Interviewer: How does the starting antibody Fv sit on its target, a threonyl-tRNA synthetase editing domain-containing protein from the TACK group?

Target: MRILLIHAEKFWWKVTKPVRIPIRDEITSENSEGEFENVLVAFTCVEADDEENFEEKCMKAVESIIEVSSRIGVKSVIIYPYAHLSNKLGGLETTIKILRIITTILSEKGLKVKQSPFGYYKEFILHCKGHPLSESLRVI

Starting design: VH: EVKLLESGGGLVQPGGSQKLSCAASGFIFSLDFMSWVRQAPGKGLEWIGEIDTDNSDINYTPSLKDKFIISRDNAKNTLYLQMSKVRSEDTALYYCARLGPHLGLYWGQGTTLTVSS VL: DIVMTQAAFSNPVTLGTSASISCRSSKSIVLSDGGNYLYWYLQKPGQSPQLLIYQASNRLSGVPDRFSSSGSGTDFTLRISRVEAEDVGVYYCAQDNRSSVTFGGGTKLEIK

Folding the sequences together gives this model.
Amino acid sequence: MRILLIHAEKFWWKVTKPVRIPIRDEITSENSEGEFENVLVAFTCVEADDEENFEEKCMKAVESIIEVSSRIGVKSVIIYPYAHLSNKLGGLETTIKILRIITTILSEKGLKVKQSPFGYYKEFILHCKGHPLSESLRVI
Amino acid sequence: EVKLLESGGGLVQPGGSQKLSCAASGFIFSLDFMSWVRQAPGKGLEWIGEIDTDNSDINYTPSLKDKFIISRDNAKNTLYLQMSKVRSEDTALYYCARLGPHLGLYWGQGTTLTVSS
Amino acid sequence: DIVMTQAAFSNPVTLGTSASISCRSSKSIVLSDGGNYLYWYLQKPGQSPQLLIYQASNRLSGVPDRFSSSGSGTDFTLRISRVEAEDVGVYYCAQDNRSSVTFGGGTKLEIK
């Protein structure tokens, strides 16, 4: 699993078209577009080897996100599916399941969490803050 | 709950025209691909074509593209199949489906077209 | 144009035994991303088709684990272990090359 963590001054997305895959998140008026300020954006890529130990992988992902969230002083997190971080992608249903588990655990730990829908092309605007902790990659 | 309901089937004379409709609900229709698939009595499934999120990009089975026109009205959440110069071979059950990326996850129950003199 | 070929009937099987259903494409269906975009459907009598397997080997959630699929390129096999009466119907393979979808002719699973 690969997670690119970016501390954003501003982040916005809007769904444009479905990806040509057989399984996607359901889209609603509430998740088709989102606008956020001072957030930690987790560009998340689920990989094929994450299926075998998905519970451990989910906990490591949660721990990595919380670590960065604490260091930058931000409690608002966006889980953003982002397949472009790897060429060894996980299965579609497993990807949806892992992203939901990560979102759920982060919420239970007191973070304000929103997940962008999986399986859609999206336009987005990202204003990275650009301080020394603004960008980090986690390979899990 | 996703629902797809086909209508507009029935009896049509050879050489005639017919327009089938598919009413969609339970999802944002304008953000999904839509497809038509047919099945002649006792025969297999035949993909007719797929329409993108608007009327600008439509793919057809090559043998059908001059005979069938797929369109959509996103304001009415409705998919259409316009058929012209129908023949007895066009007698089939016509399914509306979210097929593109969702190959068969959501199918209607179909509407029957019968082409008979 | 890609042609998907299936035998019209499986060999009849006894309940609780294994069945295999073959599908062959006229040319490789591996796309530029390395993926095999092959799908398996079951159409039970009087019902709309239902998806079983997507992208050659991935079983859809809720489909029993006695269903599995293997193969790549041109030759694909759906295997059903411990066949049950509810497995009766016609099995279709399909390819999606991102421009068109092509179904096989369907294979009827028969119980002895």

Designer: Every structure and binding effect here is computed, not measured. Numbering runs sequentially along each chain. The Fv mainly covers the target's Val15 to Thr28, a strand running into a loop. Heavy Leu31, Phe33 and Thr53 rest on the strand, while acidic side chains pair with target Lys17, Arg20 and Arg24. This is our first template, the best design so far.

Interviewer: Heavy Leu103 grazes target Pro22, and light Ser99 has no stable contact. What affinity change is expected for heavy L103F + light S99Y?

Designer: A large decrease. The mutant has no reliable pose, so contacts can't explain it or single out either swap.

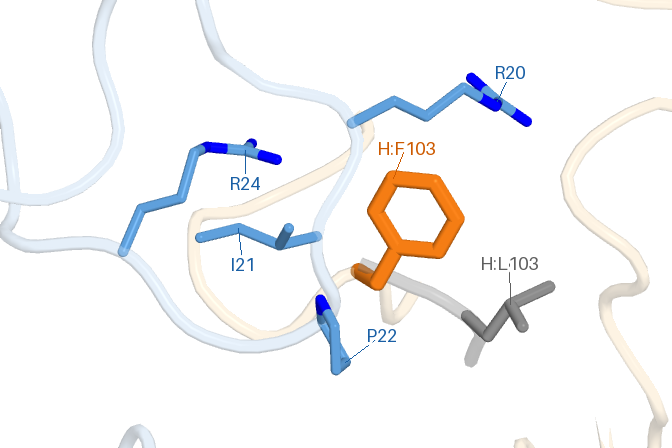
Heavy L103F by target Arg20 to Pro22 and Arg24, with the old side chain gray, the new orange and the target blue. Dashes in these pictures mark polar contacts in a single prediction; only those that persist from model to model count as bonds in the text.

Interviewer: Light Arg98 lies against target Arg20, while light Ser99 lacks a partner. Is light R98G + S99Y deleterious?

Designer: Yes, it's predicted to be. Again the pose is uncertain. Both mutants so far share the bulky light Tyr99, making it a suspect.

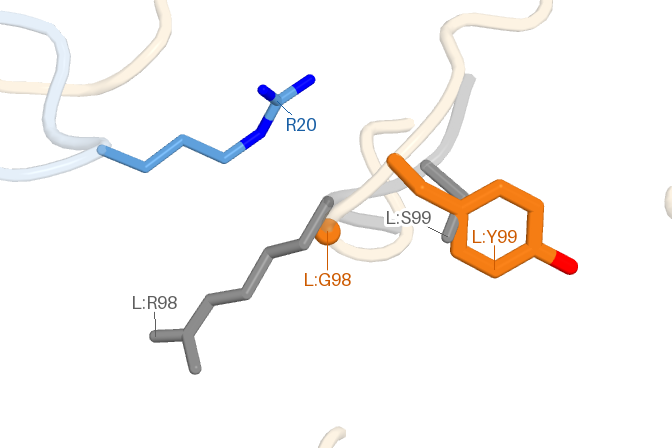
Light R98G + S99Y laid onto the template's pose, near target Arg20.

Interviewer: Heavy Asp32 forms a salt bridge with target Arg24, and heavy Leu103 brushes Pro22. Tell me what heavy D32S + L103F does to affinity.

Designer: It raises predicted affinity, and this becomes the template. Ser32 gives up the bridge, and Phe103 covers target Ile21 and Pro22 in a shifted pose. The backbones of heavy Gly100 and Pro101 hydrogen-bond to target Arg24, and light Gln55 bonds to the backbone of target Pro22. The ring probably suits this nonpolar patch, though either swap could contribute.

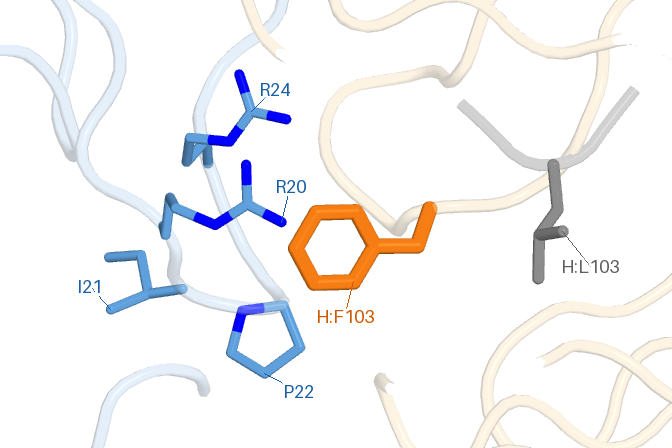
Heavy L103F by target Ile21 and Pro22, with the old binder laid onto the new pose.

Interviewer: Heavy Leu31 rests on target Val15, and light Tyr37 on target Pro22. How does binding shift, if at all, with heavy L31E + light Y37F?

Designer: Sharply downward, in the prediction. Phe37 keeps its contact, but Glu31 only skims target Pro18. The pose moves, losing both backbone bonds to target Arg24. A charge plausibly suits the nonpolar Val15 poorly.

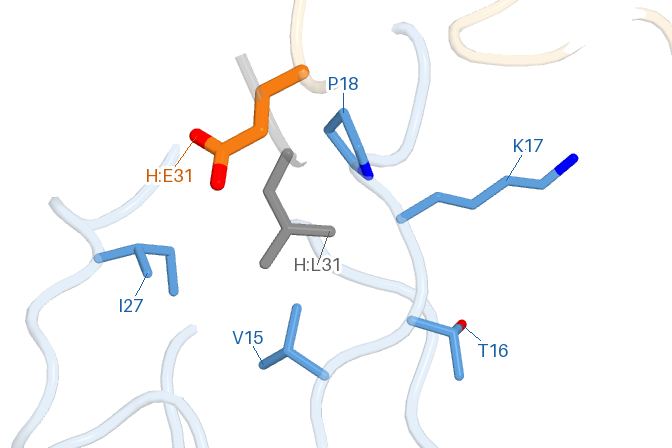
Heavy L31E beside target Val15 to Pro18 and Ile27.

Interviewer: Assume heavy L31S + T53N is introduced, where the old residues touch target Val15 and Pro18 respectively. Is binding predicted to drop?

Designer: Yes, it is. Asn53 still meets Pro18, but Ser31 leaves Val15, and the pose again moves and sheds the Arg24 bonds. Heavy Leu31 may be a hydrophobic anchor.

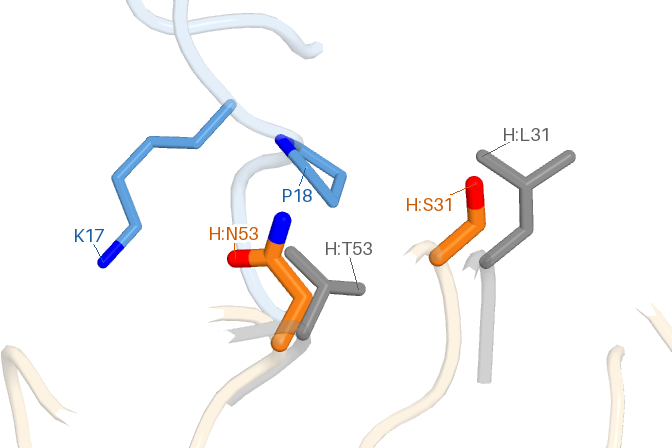
Heavy L31S + T53N by target Lys17 and Pro18, with the old binder laid onto the new pose.

Interviewer: Light Tyr37 sits on target Pro22, and light Asp96 now has no lasting contact. Would light Y37L + D96I be preferred over the template?

Designer: Yes, it's predicted to bind better, and both swaps carry forward. Leu37 stays on Pro22, Ile96 grazes target Arg20, and the backbone of light Arg98 gains a hydrogen bond to Arg20, though heavy Gly100 loses its bond. Removing an unpaired charge may help, but the swaps aren't separated.

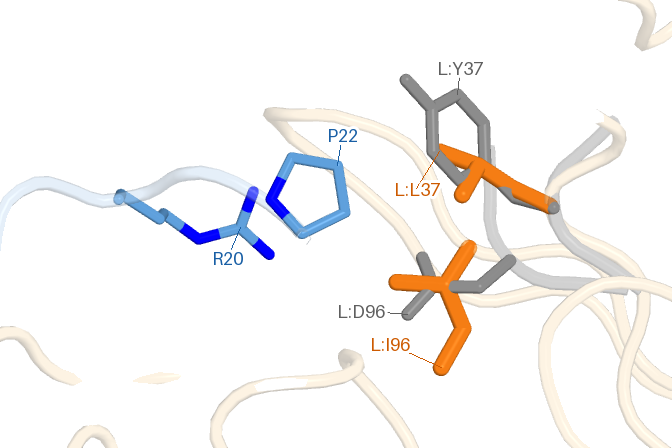
Light Y37L + D96I with target Arg20 and Pro22.

Interviewer: Heavy Leu31 contacts target Val15, and light Gln55 bonds to the target's Pro22 backbone. What change is expected for heavy L31V + light Q55M?

Designer: A decrease in affinity. Val31 touches target Val15 and Ile27, and Met55 lies against target Pro22 and Ile23. Methionine can't donate glutamine's hydrogen bond, which may be the cost, although the shorter valine could also matter.

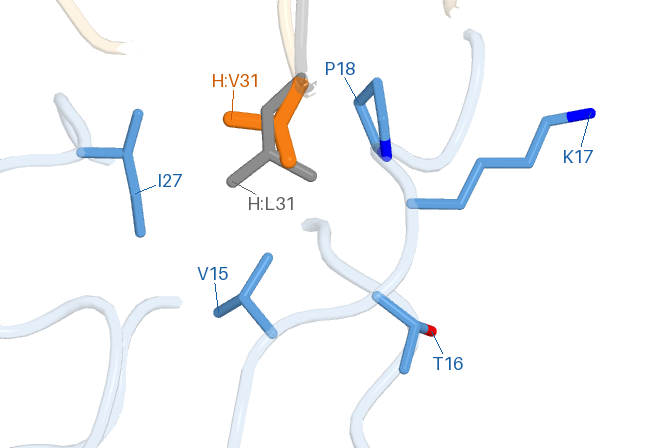
Heavy L31V beside target Val15 to Pro18 and Ile27.

Interviewer: Light Ser99 now brushes target Arg20, with heavy Leu31 still on target Val15. Is heavy L31S + light S99T deleterious?

Designer: Yes, severely, by prediction. Thr99 grazes Arg20 as before, but Ser31 loses Val15, and heavy Ile28 and Pro101 lose packing too. That again suggests leucine steadies the interface.

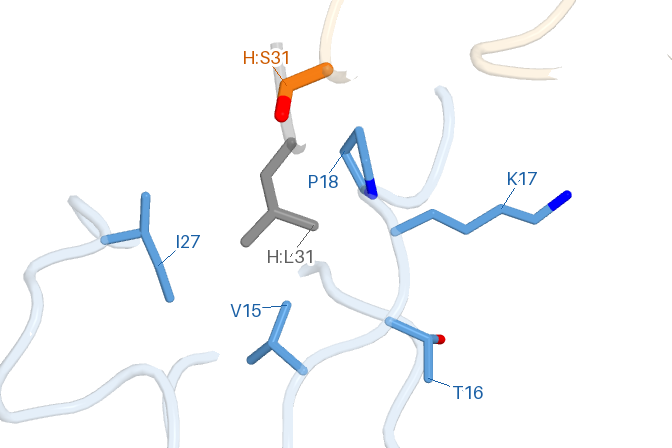
Heavy L31S beside target Val15 to Pro18 and Ile27.

Interviewer: Heavy His102 skims target Pro22, and heavy Phe103 spans target Arg20, Ile21 and Pro22. What does heavy H102Y + F103L do to affinity?

Designer: It lowers predicted affinity greatly. Tyr102 picks up target Ile23, while Leu103 keeps Ile21 and Pro22 but misses Arg20. The ring's breadth probably matters, though tyrosine may share the blame.

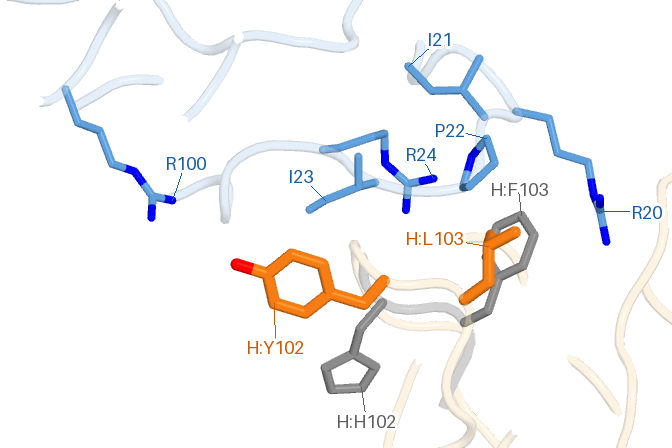
Heavy H102Y + F103L with target Arg20 to Arg24.

Interviewer: Heavy Arg98 just reaches target Glu26, and light Arg98 bonds through its backbone to target Arg20. How does binding shift with heavy R98K + light R98L?

Designer: Predicted binding hardly shifts, so the template stays. Lys98 has no persistent contact, and Leu98 keeps the bond, which presumably needs no particular side chain.

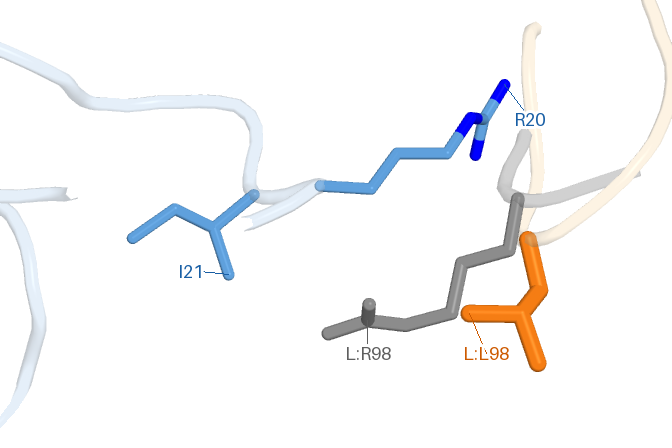
Light R98L near target Arg20 and Ile21.

Interviewer: Light Leu31 has no regular partner, and light Arg98 has that backbone bond. With light L31S + R98G, is binding predicted to drop?

Designer: No, it's predicted to rise, making this the template. Gly98 keeps the bond, heavy Asp52 gains a salt bridge to target Arg20, and light Asp33 meets target Leu92. Removing a positive charge beside Arg20 might help, but the leucine mutant also removes it without gain. Glycine's small size or the Ser31 swap may matter more.

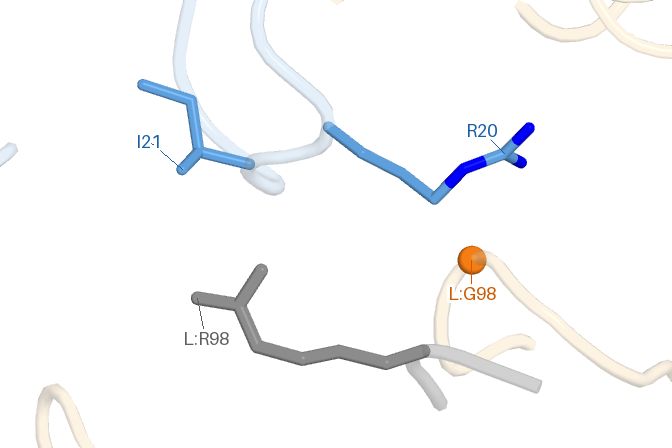
Light R98G near target Arg20 and Ile21.

Interviewer: Heavy Phe103 covers target Arg20 to Pro22, and light Leu37 touches Pro22. Would heavy F103V + light L37M be preferred?

Designer: No, the template is predicted to bind better. Met37 retains its contact, but Val103 reaches only Pro22, probably being too small to span the loop.

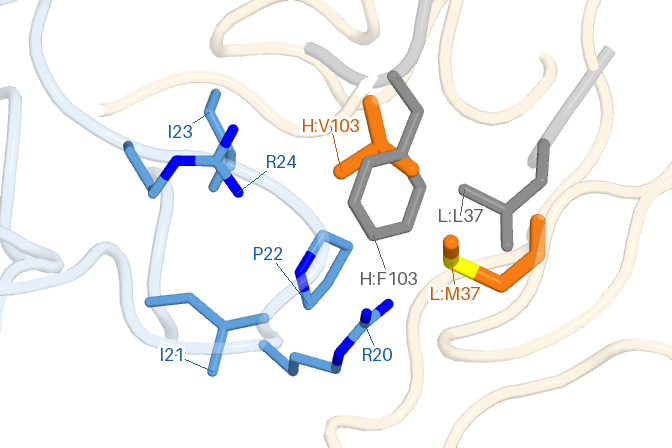
Heavy F103V + light L37M with target Arg20 to Arg24.

Interviewer: Heavy Phe33 lies on target Pro18 and Arg20, and heavy Phe103 on Arg20 to Pro22. What's expected for heavy F33L + F103V?

Designer: A large decrease in predicted affinity. There's no dependable pose to explain it, though losing both rings around Arg20 is a plausible cause.

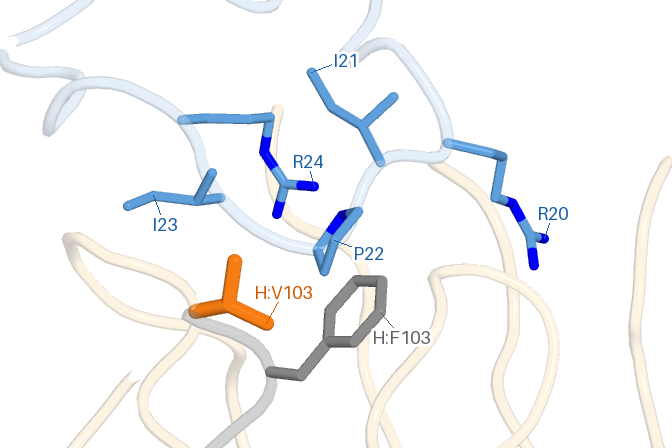
Heavy F103V with target Arg20 to Arg24.

Interviewer: Heavy Arg98 now forms a salt bridge with target Glu26. Heavy Pro101 rests on target Arg24 and Glu26 and bonds backbone to backbone with Arg24. Is heavy R98N + P101Q deleterious?

Designer: Yes, the predicted loss is large. Gln101 hydrogen-bonds to Arg24, but Asn98 loses the bridge, heavy Phe103 slips off target Arg20 and Ile21, and light Gln55 loses its bond. Proline's rigidity and the charge pair may both position this heavy loop.

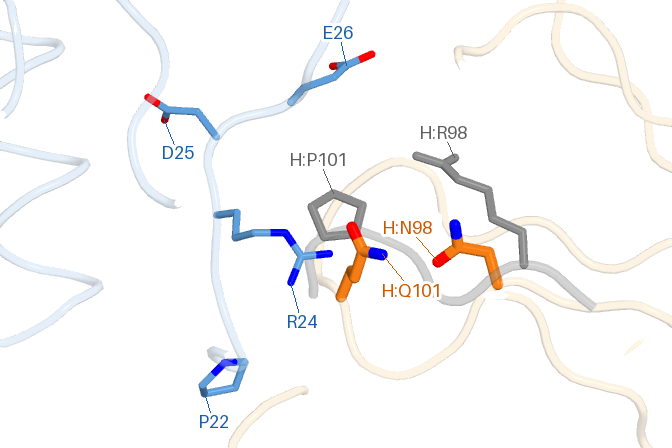
Heavy R98N + P101Q with target Pro22 and Arg24 to Glu26.

Interviewer: Which design comes out best?

Designer: The one carrying heavy D32S + L103F and light L31S + Y37L + D96I + R98G. It's predicted to bind far better than the start, with a confidently modelled interface.

Final design: VH: EVKLLESGGGLVQPGGSQKLSCAASGFIFSLSFMSWVRQAPGKGLEWIGEIDTDNSDINYTPSLKDKFIISRDNAKNTLYLQMSKVRSEDTALYYCARLGPHFGLYWGQGTTLTVSS VL: DIVMTQAAFSNPVTLGTSASISCRSSKSIVSSDGGNLLYWYLQKPGQSPQLLIYQASNRLSGVPDRFSSSGSGTDFTLRISRVEAEDVGVYYCAQINGSSVTFGGGTKLEIK

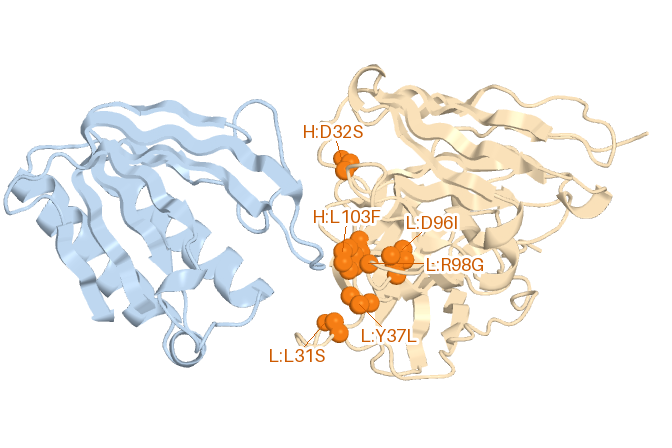
The final complex, with the target pale blue, the binder pale orange and the changed side chains as orange spheres.

Interviewer: What does this target want from a binder?

Designer: The predictions favor surrounding target Arg20 with acids at heavy 50 and 52, phenylalanines at heavy 33 and 103, and the backbone of light 98, where glycine serves. They favor leucine at heavy 31 on target Val15, and a nonpolar light 37 and hydrogen-bonding light Gln55 at target Pro22. Heavy Pro101 and Arg98 hold target Arg24 and Glu26.

Because the swaps come in pairs, individual roles remain inferences. Still, the predictions argue against polar residues at heavy 31, smaller side chains at heavy 103, tyrosine at light 99, and replacing heavy Arg98 and Pro101 together.